# Designing an antibody Fv against a VapC toxin

The target is a bacterial VapC family toxin from a type II toxin-antitoxin system.

Target sequence: MIGLDTNVLVRFLTQDDPAQSRKAAHTIESTATSSGALFLSNIVLCELVWVLEDAYGHTQTDIAEILERVLRTGQFGFEDRAVLWQTLADYQQGKGDFSDYLLGRIAQHAGCSHTVTFDRALKNNRLFKLL

Starting Fv, with heavy (HC) and light (LC) chains each numbered sequentially: VH: QVQLVQSGAEVKKPGSSVKVSCKASGYKFIDAITHWVRQAPGQGLEWIGYIILKVDLIEYNQKFKDKATITADESTNTAYMELSSLRSEDTAVYYCARIDHKSAYWGQGTLVTVSS VL: DIQMTQSPSTLSASVGDRVTITCSASSSVSNIHWYQQKPGKAPKLLIYTTSNLQSGVPARFSGSGSGTEFTLTISSLQPDDFATYYCHQYYTVPSTFGQGTKVEVK

All structures and binding outcomes here are predictions from modeled interfaces, not measurements.

## Step 1: HC I52L and L57T

Problem: In CDR-H2, HC I52 rests on target W50, and HC L57 on target N7, V10 and R11. What do leucine at 52 and threonine at 57 do?

Solution: Predicted binding is unchanged, so the starting design remains the incumbent, our best so far. HC L52 still meets W50, while HC T57 only grazes N7. A new hydrogen bond from LC N31 to the target G57 backbone may offset the lost packing.

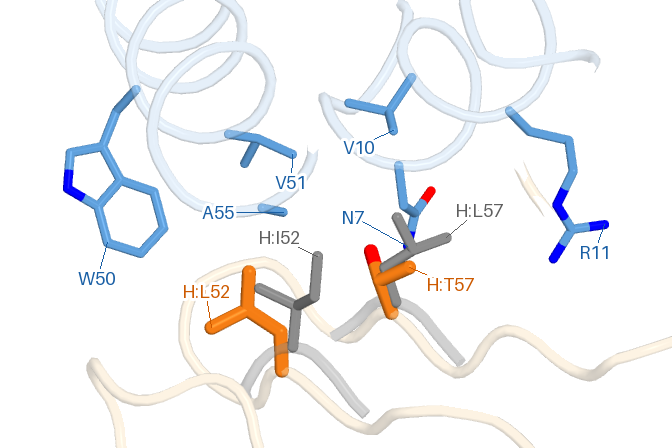
HC I52L and L57T near target N7, V10, R11 and W50, with old side chains gray, new ones orange and target residues blue. Dashes in these pictures mark polar contacts in a single prediction; the text counts only contacts that most of the models share.

## Step 2: HC V55I and L57M

Problem: HC V55 contacts target T6, E47 and V51, with a backbone hydrogen bond to N7. What happens when it becomes isoleucine and neighboring HC L57 becomes methionine?

Solution: Predicted binding is improved, and both swaps enter the incumbent. HC I55 adds packing against N7, while HC M57 keeps leucine's partners. Elsewhere, HC Y50 gains contact with target A55 and the LC N31 bond appears, though HC H101 loses a backbone bond to target D54. Fuller hydrophobic packing probably helps, but neither swap can claim sole credit.

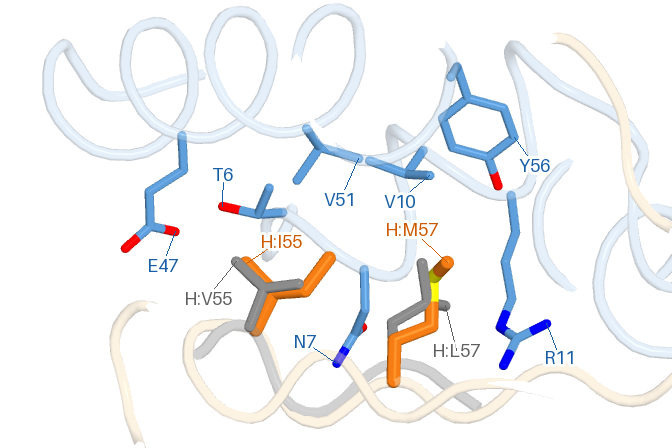
HC V55I and L57M beside target T6, N7, V10, R11, E47 and V51.

## Step 3: HC K54R and H101K

Problem: HC K54 lies against target W50. In CDR-H3, HC H101 touches target E53 and D54, hydrogen bonding to the latter. How do arginine and lysine fare in their respective places?

Solution: The pair is predicted to be tolerated, and the incumbent stays. HC R54 keeps the W50 contact. HC K101 trades the hydrogen bond for a salt bridge with E53, apparently an even exchange.

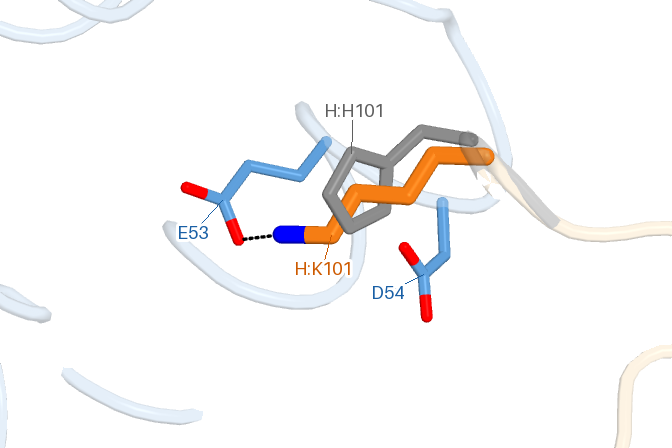
HC H101K beside target E53 and D54.

## Step 4: HC H101K

Problem: What does replacing HC H101, the partner of target E53 and D54, with lysine do alone?

Solution: Predicted binding is unchanged, and histidine stays. Lysine bridges to E53 but lets go of D54. This acidic patch seems equally content with either polar side chain.

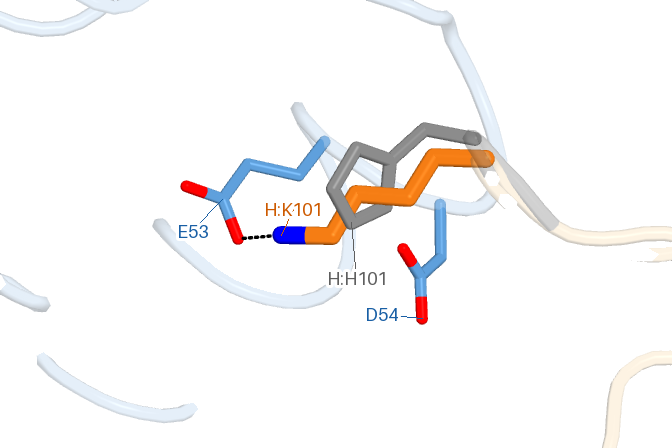
HC H101K with target E53 and D54.

## Step 5: LC I32V

Problem: LC I32, in CDR-L1, has no stable contact with the target. Does shortening it to valine matter?

Solution: The variant ranks level with the incumbent and is set aside. Valine makes no lasting contact either, and the loop presumably accommodates losing one carbon.

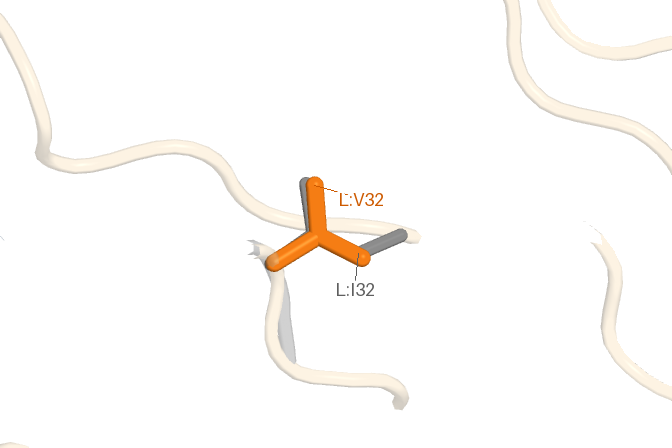
LC I32V, with no target residue close enough to draw.

## Step 6: HC H101K and LC I32V

Problem: HC H101 engages target E53 and D54, while LC I32 stands clear. What comes of combining their swaps?

Solution: Predicted binding is again unchanged, and neither is kept. HC K101 bridges to E53 and touches D54, while LC V32 remains out of contact. There is no sign of cooperation.

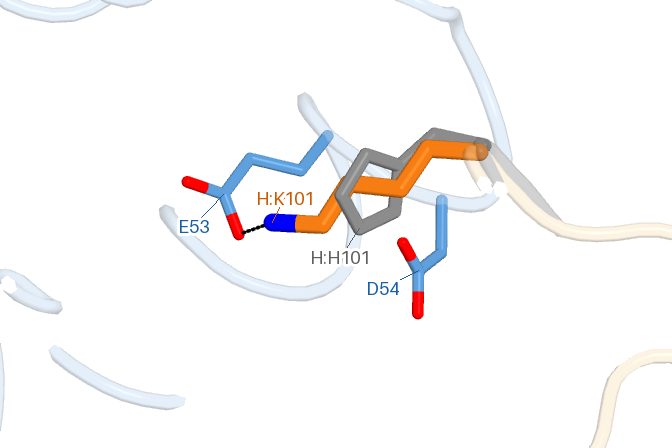
HC H101K next to target E53 and D54.

## Step 7: HC K54R

Problem: HC K54 leans on target W50. What does arginine alone do there?

Solution: It is predicted to be tolerated, without displacing the incumbent. Arginine also packs on W50, suggesting that either long, positive side chain suits the aromatic ring.

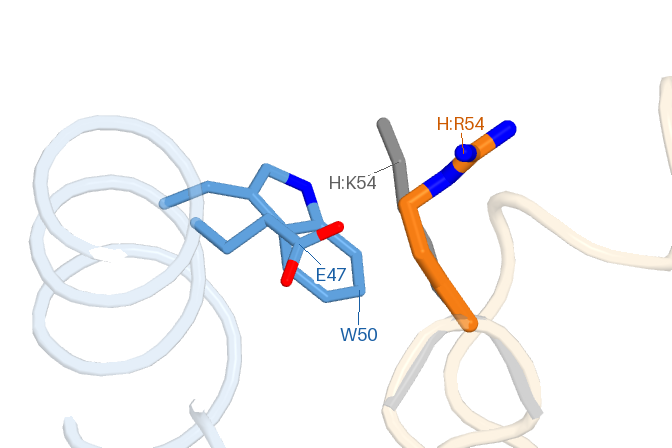
HC K54R near target E47 and W50.

## Step 8: HC I33L and H101P

Problem: HC I33, in CDR-H1, contacts target W50, D54 and A55, and HC H101 hydrogen bonds to D54. What follows from leucine at 33 and proline at 101?

Solution: The variant ranks lower and is dropped. Leucine keeps isoleucine's partners, but proline only packs against D54. HC D100 loses contact with D54, and hydrogen bonds from HC Y50 and LC N31 disappear. Proline cannot donate a hydrogen bond and may distort the loop, though its effect is not isolated.

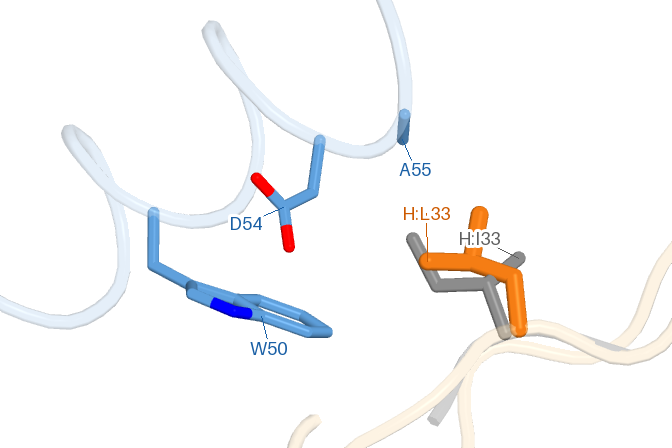
HC I33L against target W50, D54 and A55.

## Step 9: HC I99N and LC Y91I

Problem: HC I99 only brushes target D54, while LC Y91, in CDR-L3, rests on target H58. How do asparagine at 99 and isoleucine at 91 compare?

Solution: Predicted binding is sharply reduced, so both are discarded. HC N99 still brushes D54, LC I91 shifts to target G57, and the LC N31 bond goes. Lost aromatic packing may contribute, as may a polar residue unsettling CDR-H3.

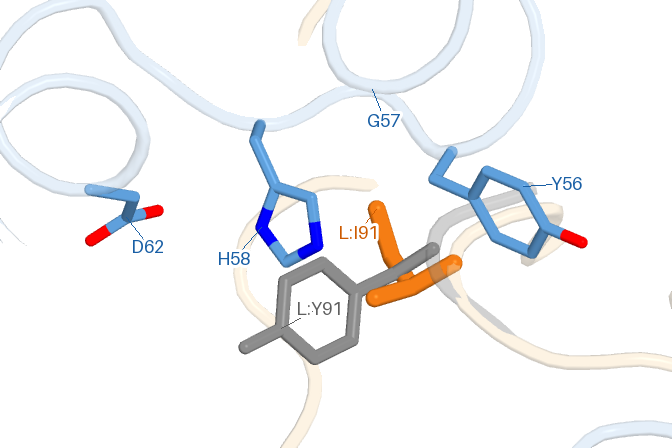
LC Y91I near target Y56, G57, H58 and D62.

## Step 10: HC Y50P and LC S30L

Problem: HC Y50 touches target A55 and hydrogen bonds to Y56. LC S30 touches target H58 and hydrogen bonds to D62. What happens with proline and leucine, respectively?

Solution: The pair is computed to be strongly unfavorable and is rejected. HC P50 makes no stable target contact. LC L30 retains H58 but has no hydroxyl for D62, and the LC N31 bond is lost too. Either swap could be responsible.

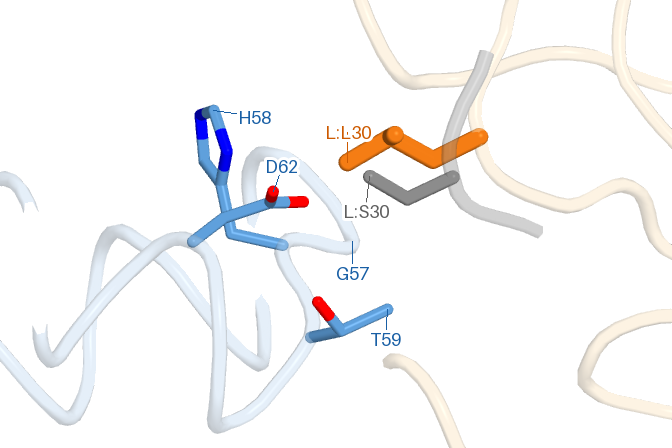
LC S30L near target G57, H58, T59 and D62.

## Step 11: LC Y91G

Problem: LC Y91 lies on target H58. What if glycine takes its place?

Solution: The swap is expected to hurt, so tyrosine stays. Glycine merely grazes target Y56, and HC Y50 loses its hydrogen bond to that residue. Both replacements tried at 91 abandon H58, suggesting that the ring's packing matters.

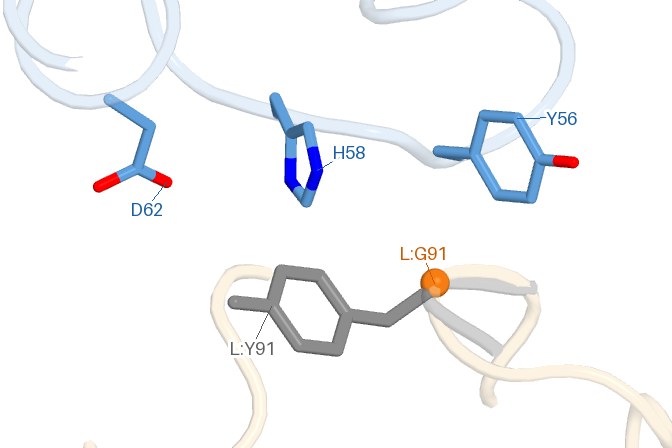
LC Y91G near target Y56, H58 and D62.

## Step 12: HC I30T

Problem: HC I30, in CDR-H1, makes no lasting target contact. What does a polar threonine change?

Solution: Predicted binding is unchanged, and the incumbent stands. Threonine also stays clear of the target, which likely explains the indifference.

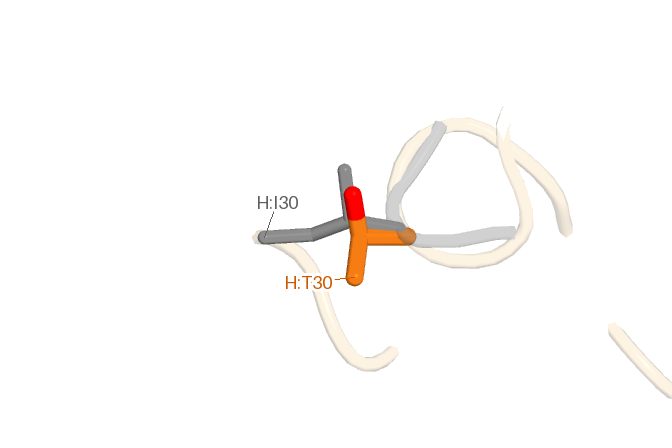
HC I30T, with no target residue near enough to show.

## Step 13: HC M57I and LC V93F

Problem: HC M57 spans target N7, V10 and R11, and LC V93 touches target D16. How do isoleucine at 57 and phenylalanine at 93 fare?

Solution: This design ranks lower and is not kept. LC F93 still meets D16, but HC I57 no longer reaches R11. The HC I58 backbone bond to R11 goes, as does the LC N31 bond. A loosened hold on R11 or the bulkier ring could be the cause.

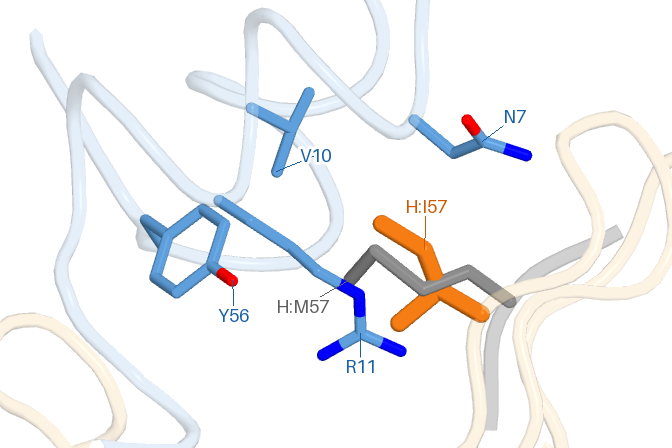
HC M57I beside target N7, V10 and R11.

## Step 14: HC H101Y and LC S30F

Problem: HC H101 and LC S30 hydrogen bond to target D54 and D62, respectively. What do tyrosine at 101 and phenylalanine at 30 bring?

Solution: Together they are predicted to be severely damaging, and the incumbent stays. The complex cannot be modeled reliably, so new contacts are unknown. Large rings might crowd these polar sites.

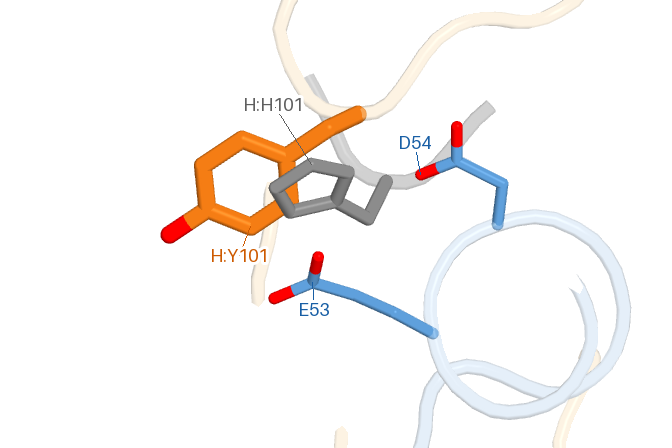
HC H101Y laid onto the incumbent's pose, beside target E53 and D54.

## Step 15: HC E59Y and LC V93A

Problem: HC E59 forms a salt bridge with target R11 but sits near the like charges of D16 and D17. LC V93 touches D16. What is the balance with tyrosine at 59 and alanine at 93?

Solution: Predicted binding is reduced, and both are dropped. Tyrosine packs on D16 and D17 and hydrogen bonds to the D16 backbone, while alanine only skims D16 and target Y56. The lost salt bridge and thinner packing at 93 may outweigh relief from repulsion.

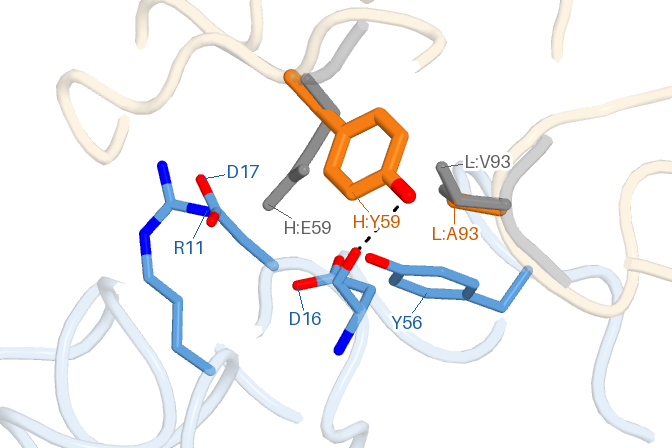
HC E59Y and LC V93A near target R11, D16, D17 and Y56.

## Step 16: HC I33L and LC Y90D

Problem: HC I33 contacts target W50, D54 and A55, while LC Y90 covers target Y56 and G57. What results from leucine at 33 and aspartate at 90?

Solution: The variant ranks far lower and is discarded, with no trustworthy pose to inspect. Since HC L33 kept its contacts in step 8, suspicion falls on exchanging an aromatic ring for a charge, though that remains an inference.

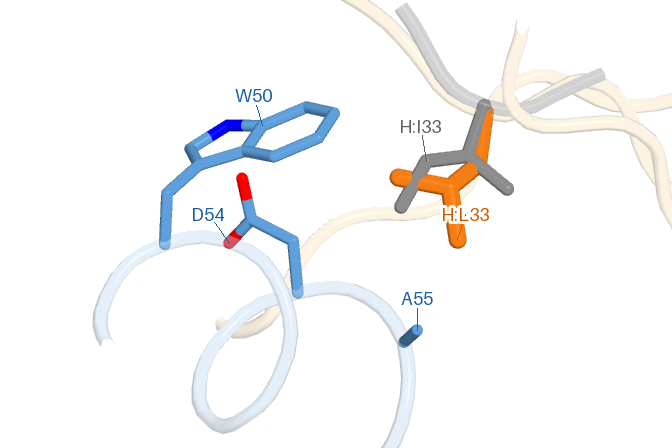
HC I33L with target W50, D54 and A55.

## Step 17: HC Y50F

Problem: HC Y50 packs on target A55 and hydrogen bonds to Y56. What does removing its hydroxyl do?

Solution: The swap is computed to be favorable and joins the incumbent. Phenylalanine packs against both A55 and Y56. The ring seems to be what counts here, and the hydrogen bond may not have repaid the cost of shedding water from the hydroxyl.

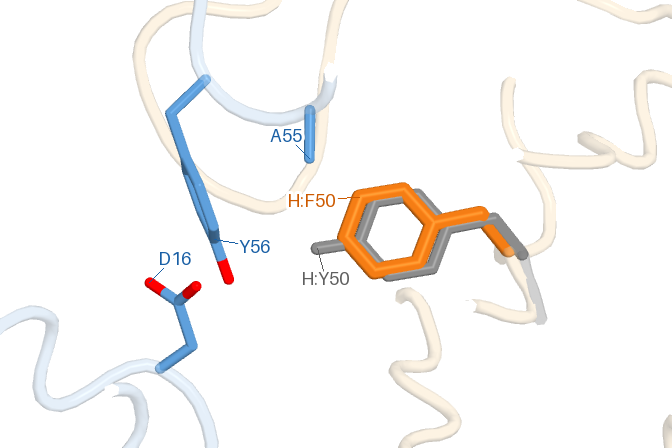
HC Y50F near target D16, A55 and Y56.

## What this target wants from a binder

The best design carries HC Y50F, V55I and L57M. It ranks far higher than the start, with a confidently predicted interface.

Final sequence: VH: QVQLVQSGAEVKKPGSSVKVSCKASGYKFIDAITHWVRQAPGQGLEWIGFIILKIDMIEYNQKFKDKATITADESTNTAYMELSSLRSEDTAVYYCARIDHKSAYWGQGTLVTVSS VL: DIQMTQSPSTLSASVGDRVTITCSASSSVSNIHWYQQKPGKAPKLLIYTTSNLQSGVPARFSGSGSGTEFTLTISSLQPDDFATYYCHQYYTVPSTFGQGTKVEVK

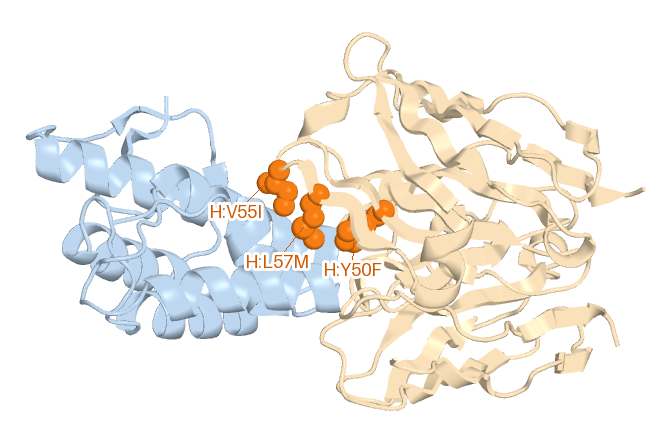
The final complex, with the target pale blue, the binder pale orange and side chains that differ from the start as orange spheres.

The predictions favor hydrophobic packing along the target's helices: HC I33 and I52 on W50, HC F50 on A55 and Y56, HC I55 on T6, N7, E47 and V51, and HC M57 on V10. Lysine or arginine suits HC 54, also on W50. Aromatic rings appear preferable at LC 90 and 91, against target Y56, G57 and H58, with valine at LC 93 beside target D16 and Y56.

Among polar contacts, the models favor histidine or lysine at HC 101 for target E53 and D54. They also support keeping HC E59 for target R11, a small LC S30 for target D62, and the CDR-H2 backbone bonds to target N7 and R11.

The predictions argue against stripping the ring from LC 91. With less certainty, because these swaps came in pairs, they also disfavor proline at HC 50 or 101, asparagine at HC 99, bulky rings at HC 101 or LC 30, and aspartate at LC 90.